Side-chain substitutions in a minibinder for ribosomal RNA methyltransferase H

The target is ribosomal RNA large subunit methyltransferase H from Mycoplasmopsis agalactiae: MTKIKIVAVGSLSPKFKSLDEEYAKQVGHFCSLSLSELKEFSEEKNIEVKKEKETKLILDALMPNSKVILLSLKGKQIDSIAFSKLIEMNTNQSFTFIIGGSDGVCEEHFESAQKLSFSQMTFPHQLFRIMLIEQIYRAFMILNNSKYHK

The starting design is a 94-residue minibinder: GPGETEEEGSVRLIRKVVHIMILLKRNAKNPQVVAAHEKVLTVVPKAMADPSITYKQTRAALLKAVDEQIAKAEEKGNTKAVEILKQAKALLNQ

The site combines helical target residues, including K15, F16, L19, E22, L127 and M131, with a loop carrying F118, M121, F123 and P124. The binder's first helix lies mostly against the helical part, and its second mostly against the loop. Every structure and binding effect described here is computed, not measured. Each round makes a substitution in the running best and is judged against it.

Does K25→M, in the binder's first helix, gain affinity? Prediction: yes, affinity improves greatly. Lysine rests against the target's S119, while methionine also reaches F118, F123 and M131, and binder M21 now meets M131 too. Covering this hydrophobic patch probably explains the gain. The variant becomes the running best.

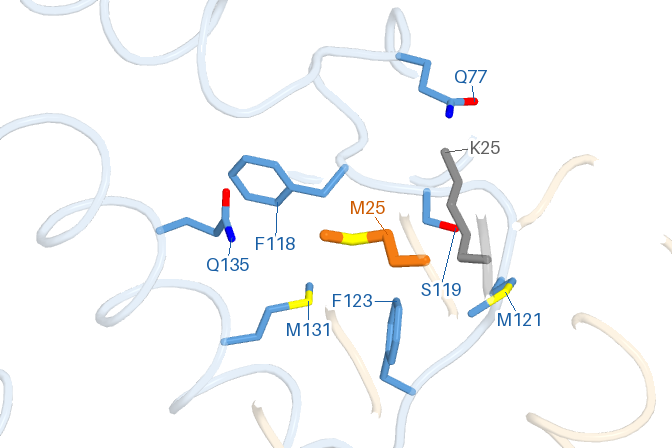
K25→M near target F118, S119, F123 and M131, with the old side chain gray, the new one orange and target residues blue. These views use one predicted model apiece and draw its polar contacts as dashes; the discussion ignores those that don't recur across predictions.

Would A28→Y, in a binder loop, improve, impair or maintain binding? Prediction: it likely impairs binding. Tyrosine keeps alanine's contact with the target's M121 and adds Q77, so the contacts do not explain the loss. Alanine stays.

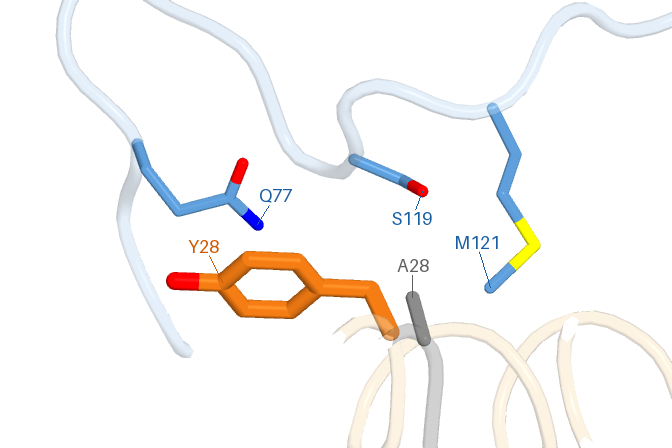
A28→Y near target Q77, S119 and M121.

Is binding preserved, improved or reduced following H37→M in the second helix? Prediction: improved. Methionine still touches the target's M121 but gives up histidine's contact with F123 and its hydrogen bond to the T122 backbone. Among several shifts elsewhere, binder H19 gains a hydrogen bond to target Y23, and binder I22 trades target E134 for Q135. The benefit may therefore be indirect. M37 is carried forward.

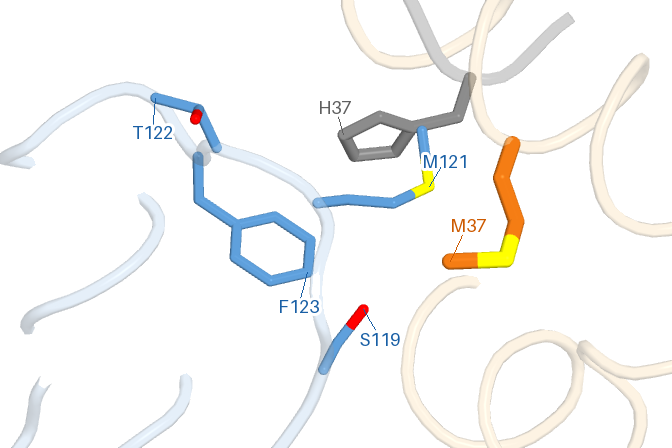
H37→M near target M121, T122 and F123.

Is L41→K, in the second helix, a gain-of-affinity substitution? Prediction: no, affinity is about unchanged. Leucine sits against the target's M121 and F123, whereas lysine meets M121 and P124 and hydrogen bonds to T122. The new bonds may only offset the cost of putting a charge by a hydrophobic loop. Leucine stays.

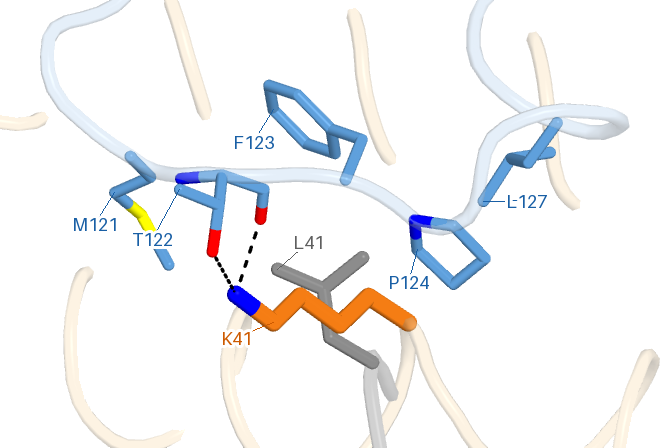
L41→K near target M121, T122, F123 and P124.

Would S10→E, in the first helix, improve, impair or maintain binding? Prediction: it likely impairs binding. Both side chains touch the target's K15, and glutamate adds a salt bridge to it. Farther along the helix, however, binder I22 loses target Q135 and binder M25 loses target F123, which may outweigh the new charge pair. Serine is kept.

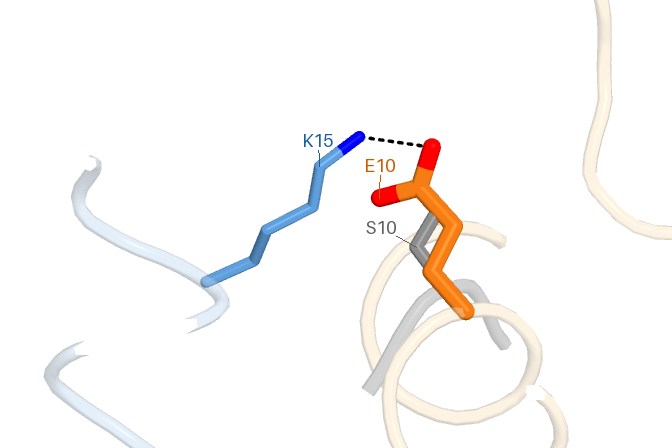
S10→E beside target K15.

Is binding preserved, improved or reduced after R15→V in the first helix? Prediction: reduced. Valine keeps arginine's contact with the target's L19 but cannot form its salt bridge with E22, and binder H19 loses its bond to target Y23. A nonpolar side chain may be a poor neighbour for the charged E22. Arginine stays.

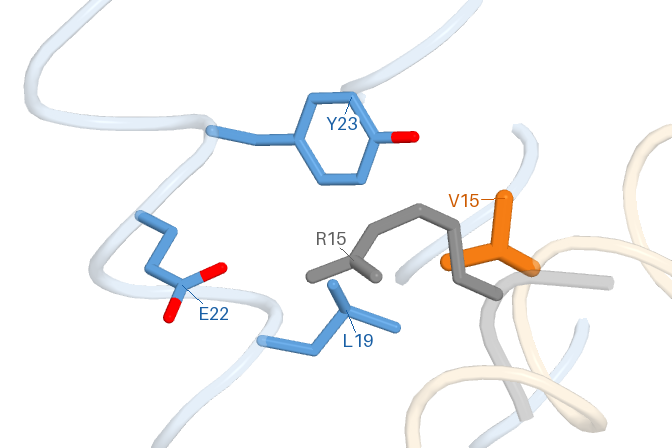
R15→V near target L19, E22 and Y23.

Does V11→L, in the first helix, raise affinity? Prediction: no, it reduces affinity sharply. Valine nestles against the target's K15 and L19, while leucine, though larger, touches only K15. Both are hydrophobic, so the difference is probably shape, with the short, beta-branched valine fitting better. The running best keeps it.

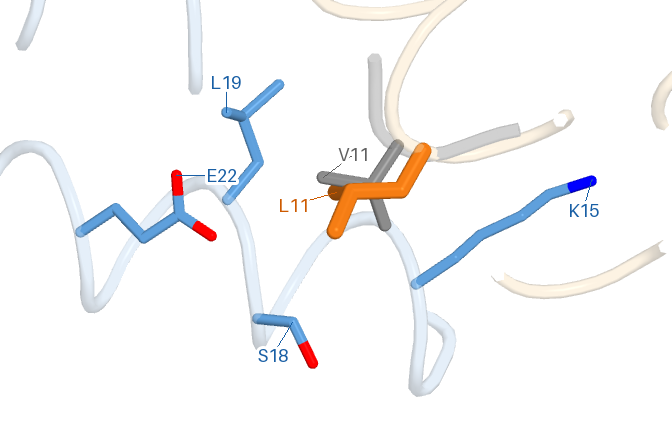
V11→L near target K15, S18, L19 and E22.

Would R26→D, in the first helix, improve, impair or maintain binding? Prediction: it likely improves binding. Arginine holds a positive charge close to the target's R138. Aspartate removes that repulsion and hydrogen bonds to the side chain and backbone of target S80, while binder I22 settles against R138. Charge relief and the new bonds plausibly both help. D26 joins the running best.

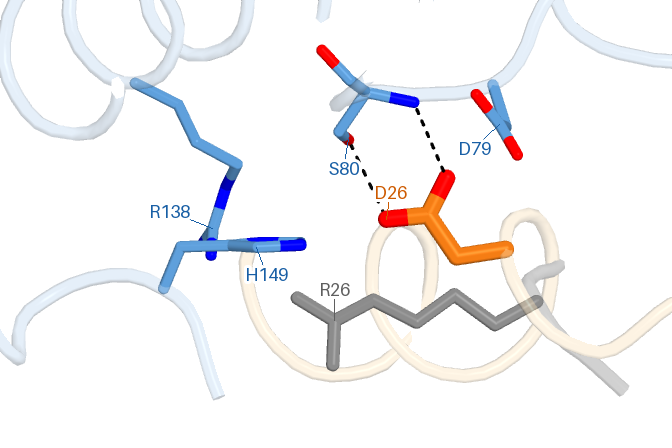
R26→D near target D79, S80 and R138.

Is binding preserved, improved or reduced following R15→M in the first helix? Prediction: reduced. Methionine still leans on the target's L19, but the salt bridge with E22 is gone. A long, flexible hydrophobic residue fares like the short valine, again suggesting that this spot prefers polarity. Arginine remains.

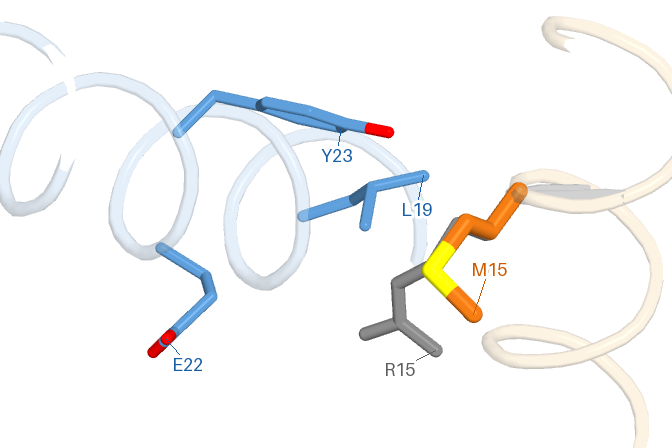
R15→M near target L19, E22 and Y23.

With D26 in the binder, is L41→K a gain-of-affinity substitution? Prediction: no, it reduces affinity. Lysine keeps leucine's contacts with the target's M121 and F123, but in this round it bonds only to the backbone of T122, and binder M48 loses target P124. The charge may be less well compensated than before. Leucine is retained.

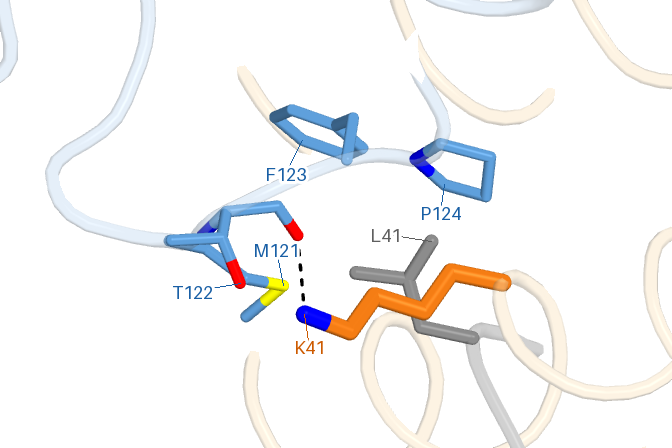
L41→K beside target M121, T122, F123 and P124.

Would M25→K, which restores the starting residue in the first helix, improve, impair or maintain binding? Prediction: it likely improves binding. Lysine gives up the target's S119 and F123, keeps F118 and M131, reaches I78 and D79, and hydrogen bonds to Q135 and the I78 backbone. Elsewhere, binder M21 and M48 gain target L127, while binder H19 and M37 lose target Y23 and M121, respectively.

In the starting design, this lysine touches only S119. The intervening substitutions, perhaps the adjacent D26 especially, seem to let its carbon chain cover the hydrophobic patch while its tip finds polar partners. K25 is carried forward.

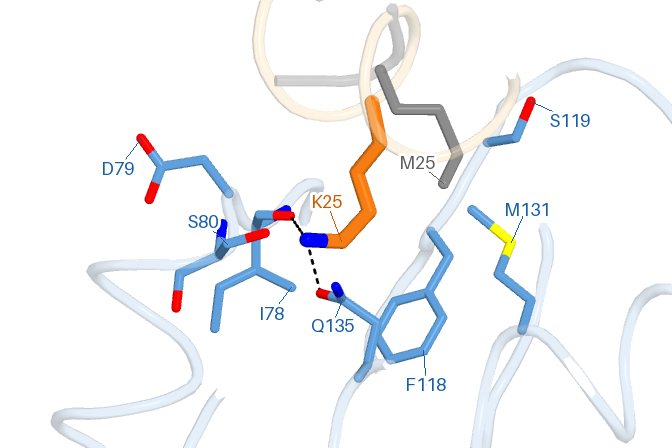
M25→K near target I78, D79, F118, M131 and Q135.

Is binding preserved, improved or reduced after V44→M in the second helix? Prediction: roughly preserved. Valine only grazes the target's L127, and methionine makes fuller contact. That may add little because binder V17, M21 and M48 already cover L127. Valine stays.

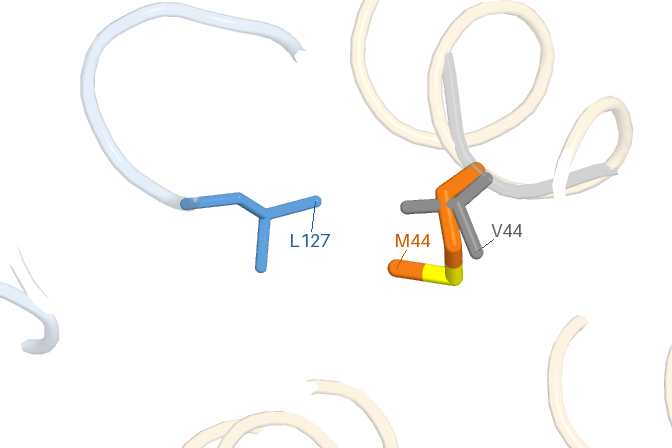
V44→M beside target L127.

Does M48→G, in the second helix, gain affinity? Prediction: no, it reduces affinity. Methionine spans the target's F16, P124 and L127, while glycine, lacking a side chain, makes no lasting contact. Binder K25 also slips away from target I78 and D79. Lost hydrophobic packing is the likely cause, and glycine may loosen the helix too. Methionine is kept.

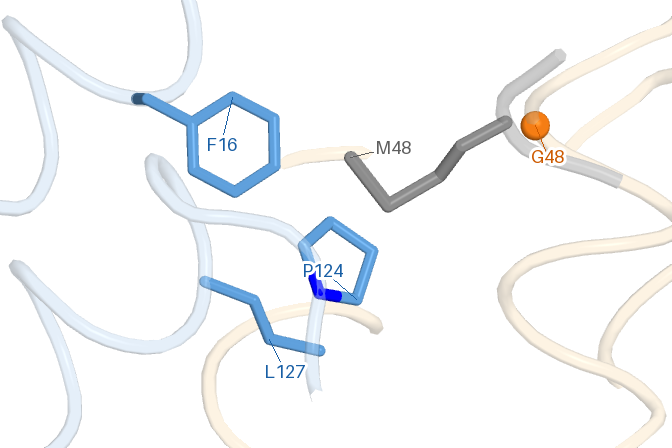
M48→G near target F16, P124 and L127.

Would R15→S, in the first helix, improve, impair or maintain binding? Prediction: it likely maintains binding. Serine touches the target's L19 and forfeits the E22 salt bridge, just as valine and methionine do. The bridge thus looks dispensable here, and polarity may matter more, although the running best has also changed since those rounds. Arginine stays.

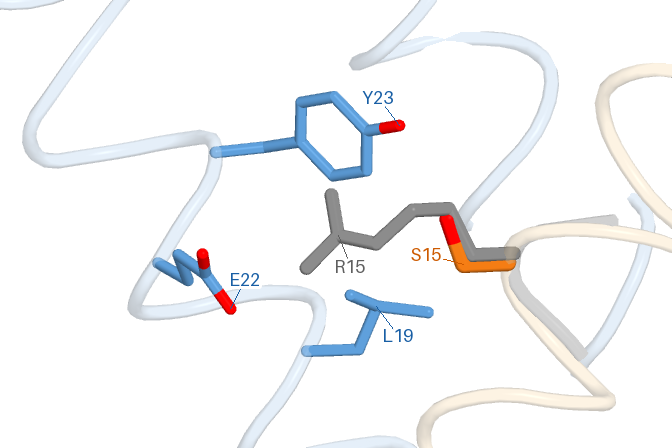
R15→S near target L19, E22 and Y23.

Is binding preserved, improved or reduced following V17→M in the first helix? Prediction: roughly preserved. Valine sits against the target's L127, which methionine only brushes. Binder V18 picks up L127 as binder M48 lets go, so the packing seems to redistribute at little cost. Valine remains.

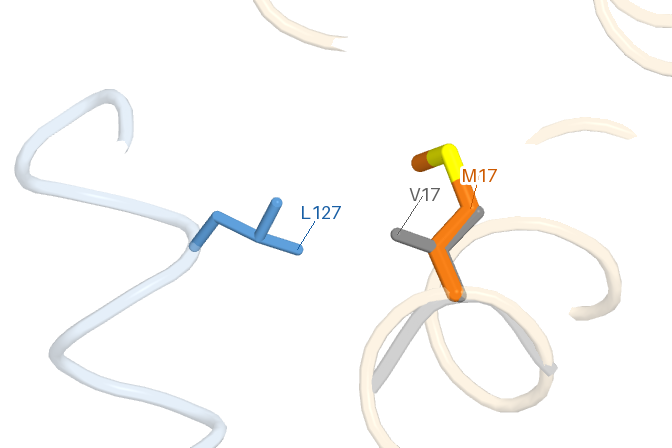
V17→M beside target L127.

The best design overall is R26→D/H37→M, which is predicted to bind far better than the start, with a confidently modelled interface: GPGETEEEGSVRLIRKVVHIMILLKDNAKNPQVVAAMEKVLTVVPKAMADPSITYKQTRAALLKAVDEQIAKAEEKGNTKAVEILKQAKALLNQ

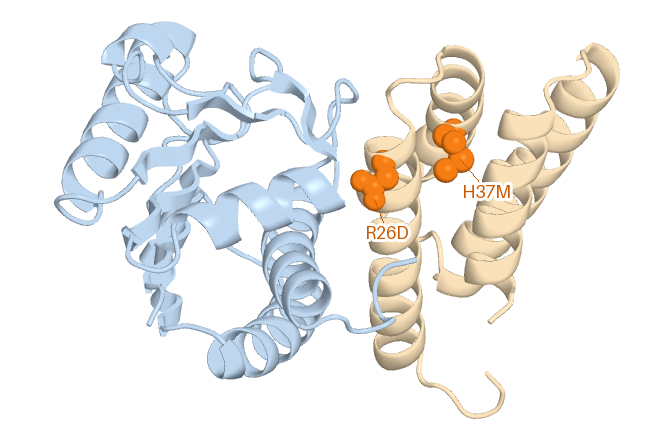
The final complex, with the target pale blue, the binder pale orange and the R26→D/H37→M side chains as orange spheres.

Against this target, the predictions favor a hydrophobic center with well-matched polar edges. On the binder's first helix, V11 and I14 cover the target's K15 and L19, while V17, V18, M21 and I22 cover the stretch from L127 to R138. On the second, L41 and P45 meet the target loop, and M48 spans F16, P124 and L127. Binder position 11 does better with compact valine, 41 with leucine and 48 with a substantial hydrophobic side chain. Methionine is favored over histidine at 37, though it ends without a steady target contact.

At the edges, the predictions favor aspartate at binder position 26, by the target's S80 and R138, and a polar residue at 15, by the target's E22. Position 25 appears to need a side chain that reaches the target's F118 and M131: methionine in the starting context, lysine once D26 and M37 are present.

The predictions argue against arginine at binder position 26, nonpolar residues at 15, leucine at 11, lysine at 41 and glycine at 48. They also caution against adding contacts for their own sake, since methionine at 44 leaves modelled binding about the same, and glutamate at 10 and tyrosine at 28 each weaken it.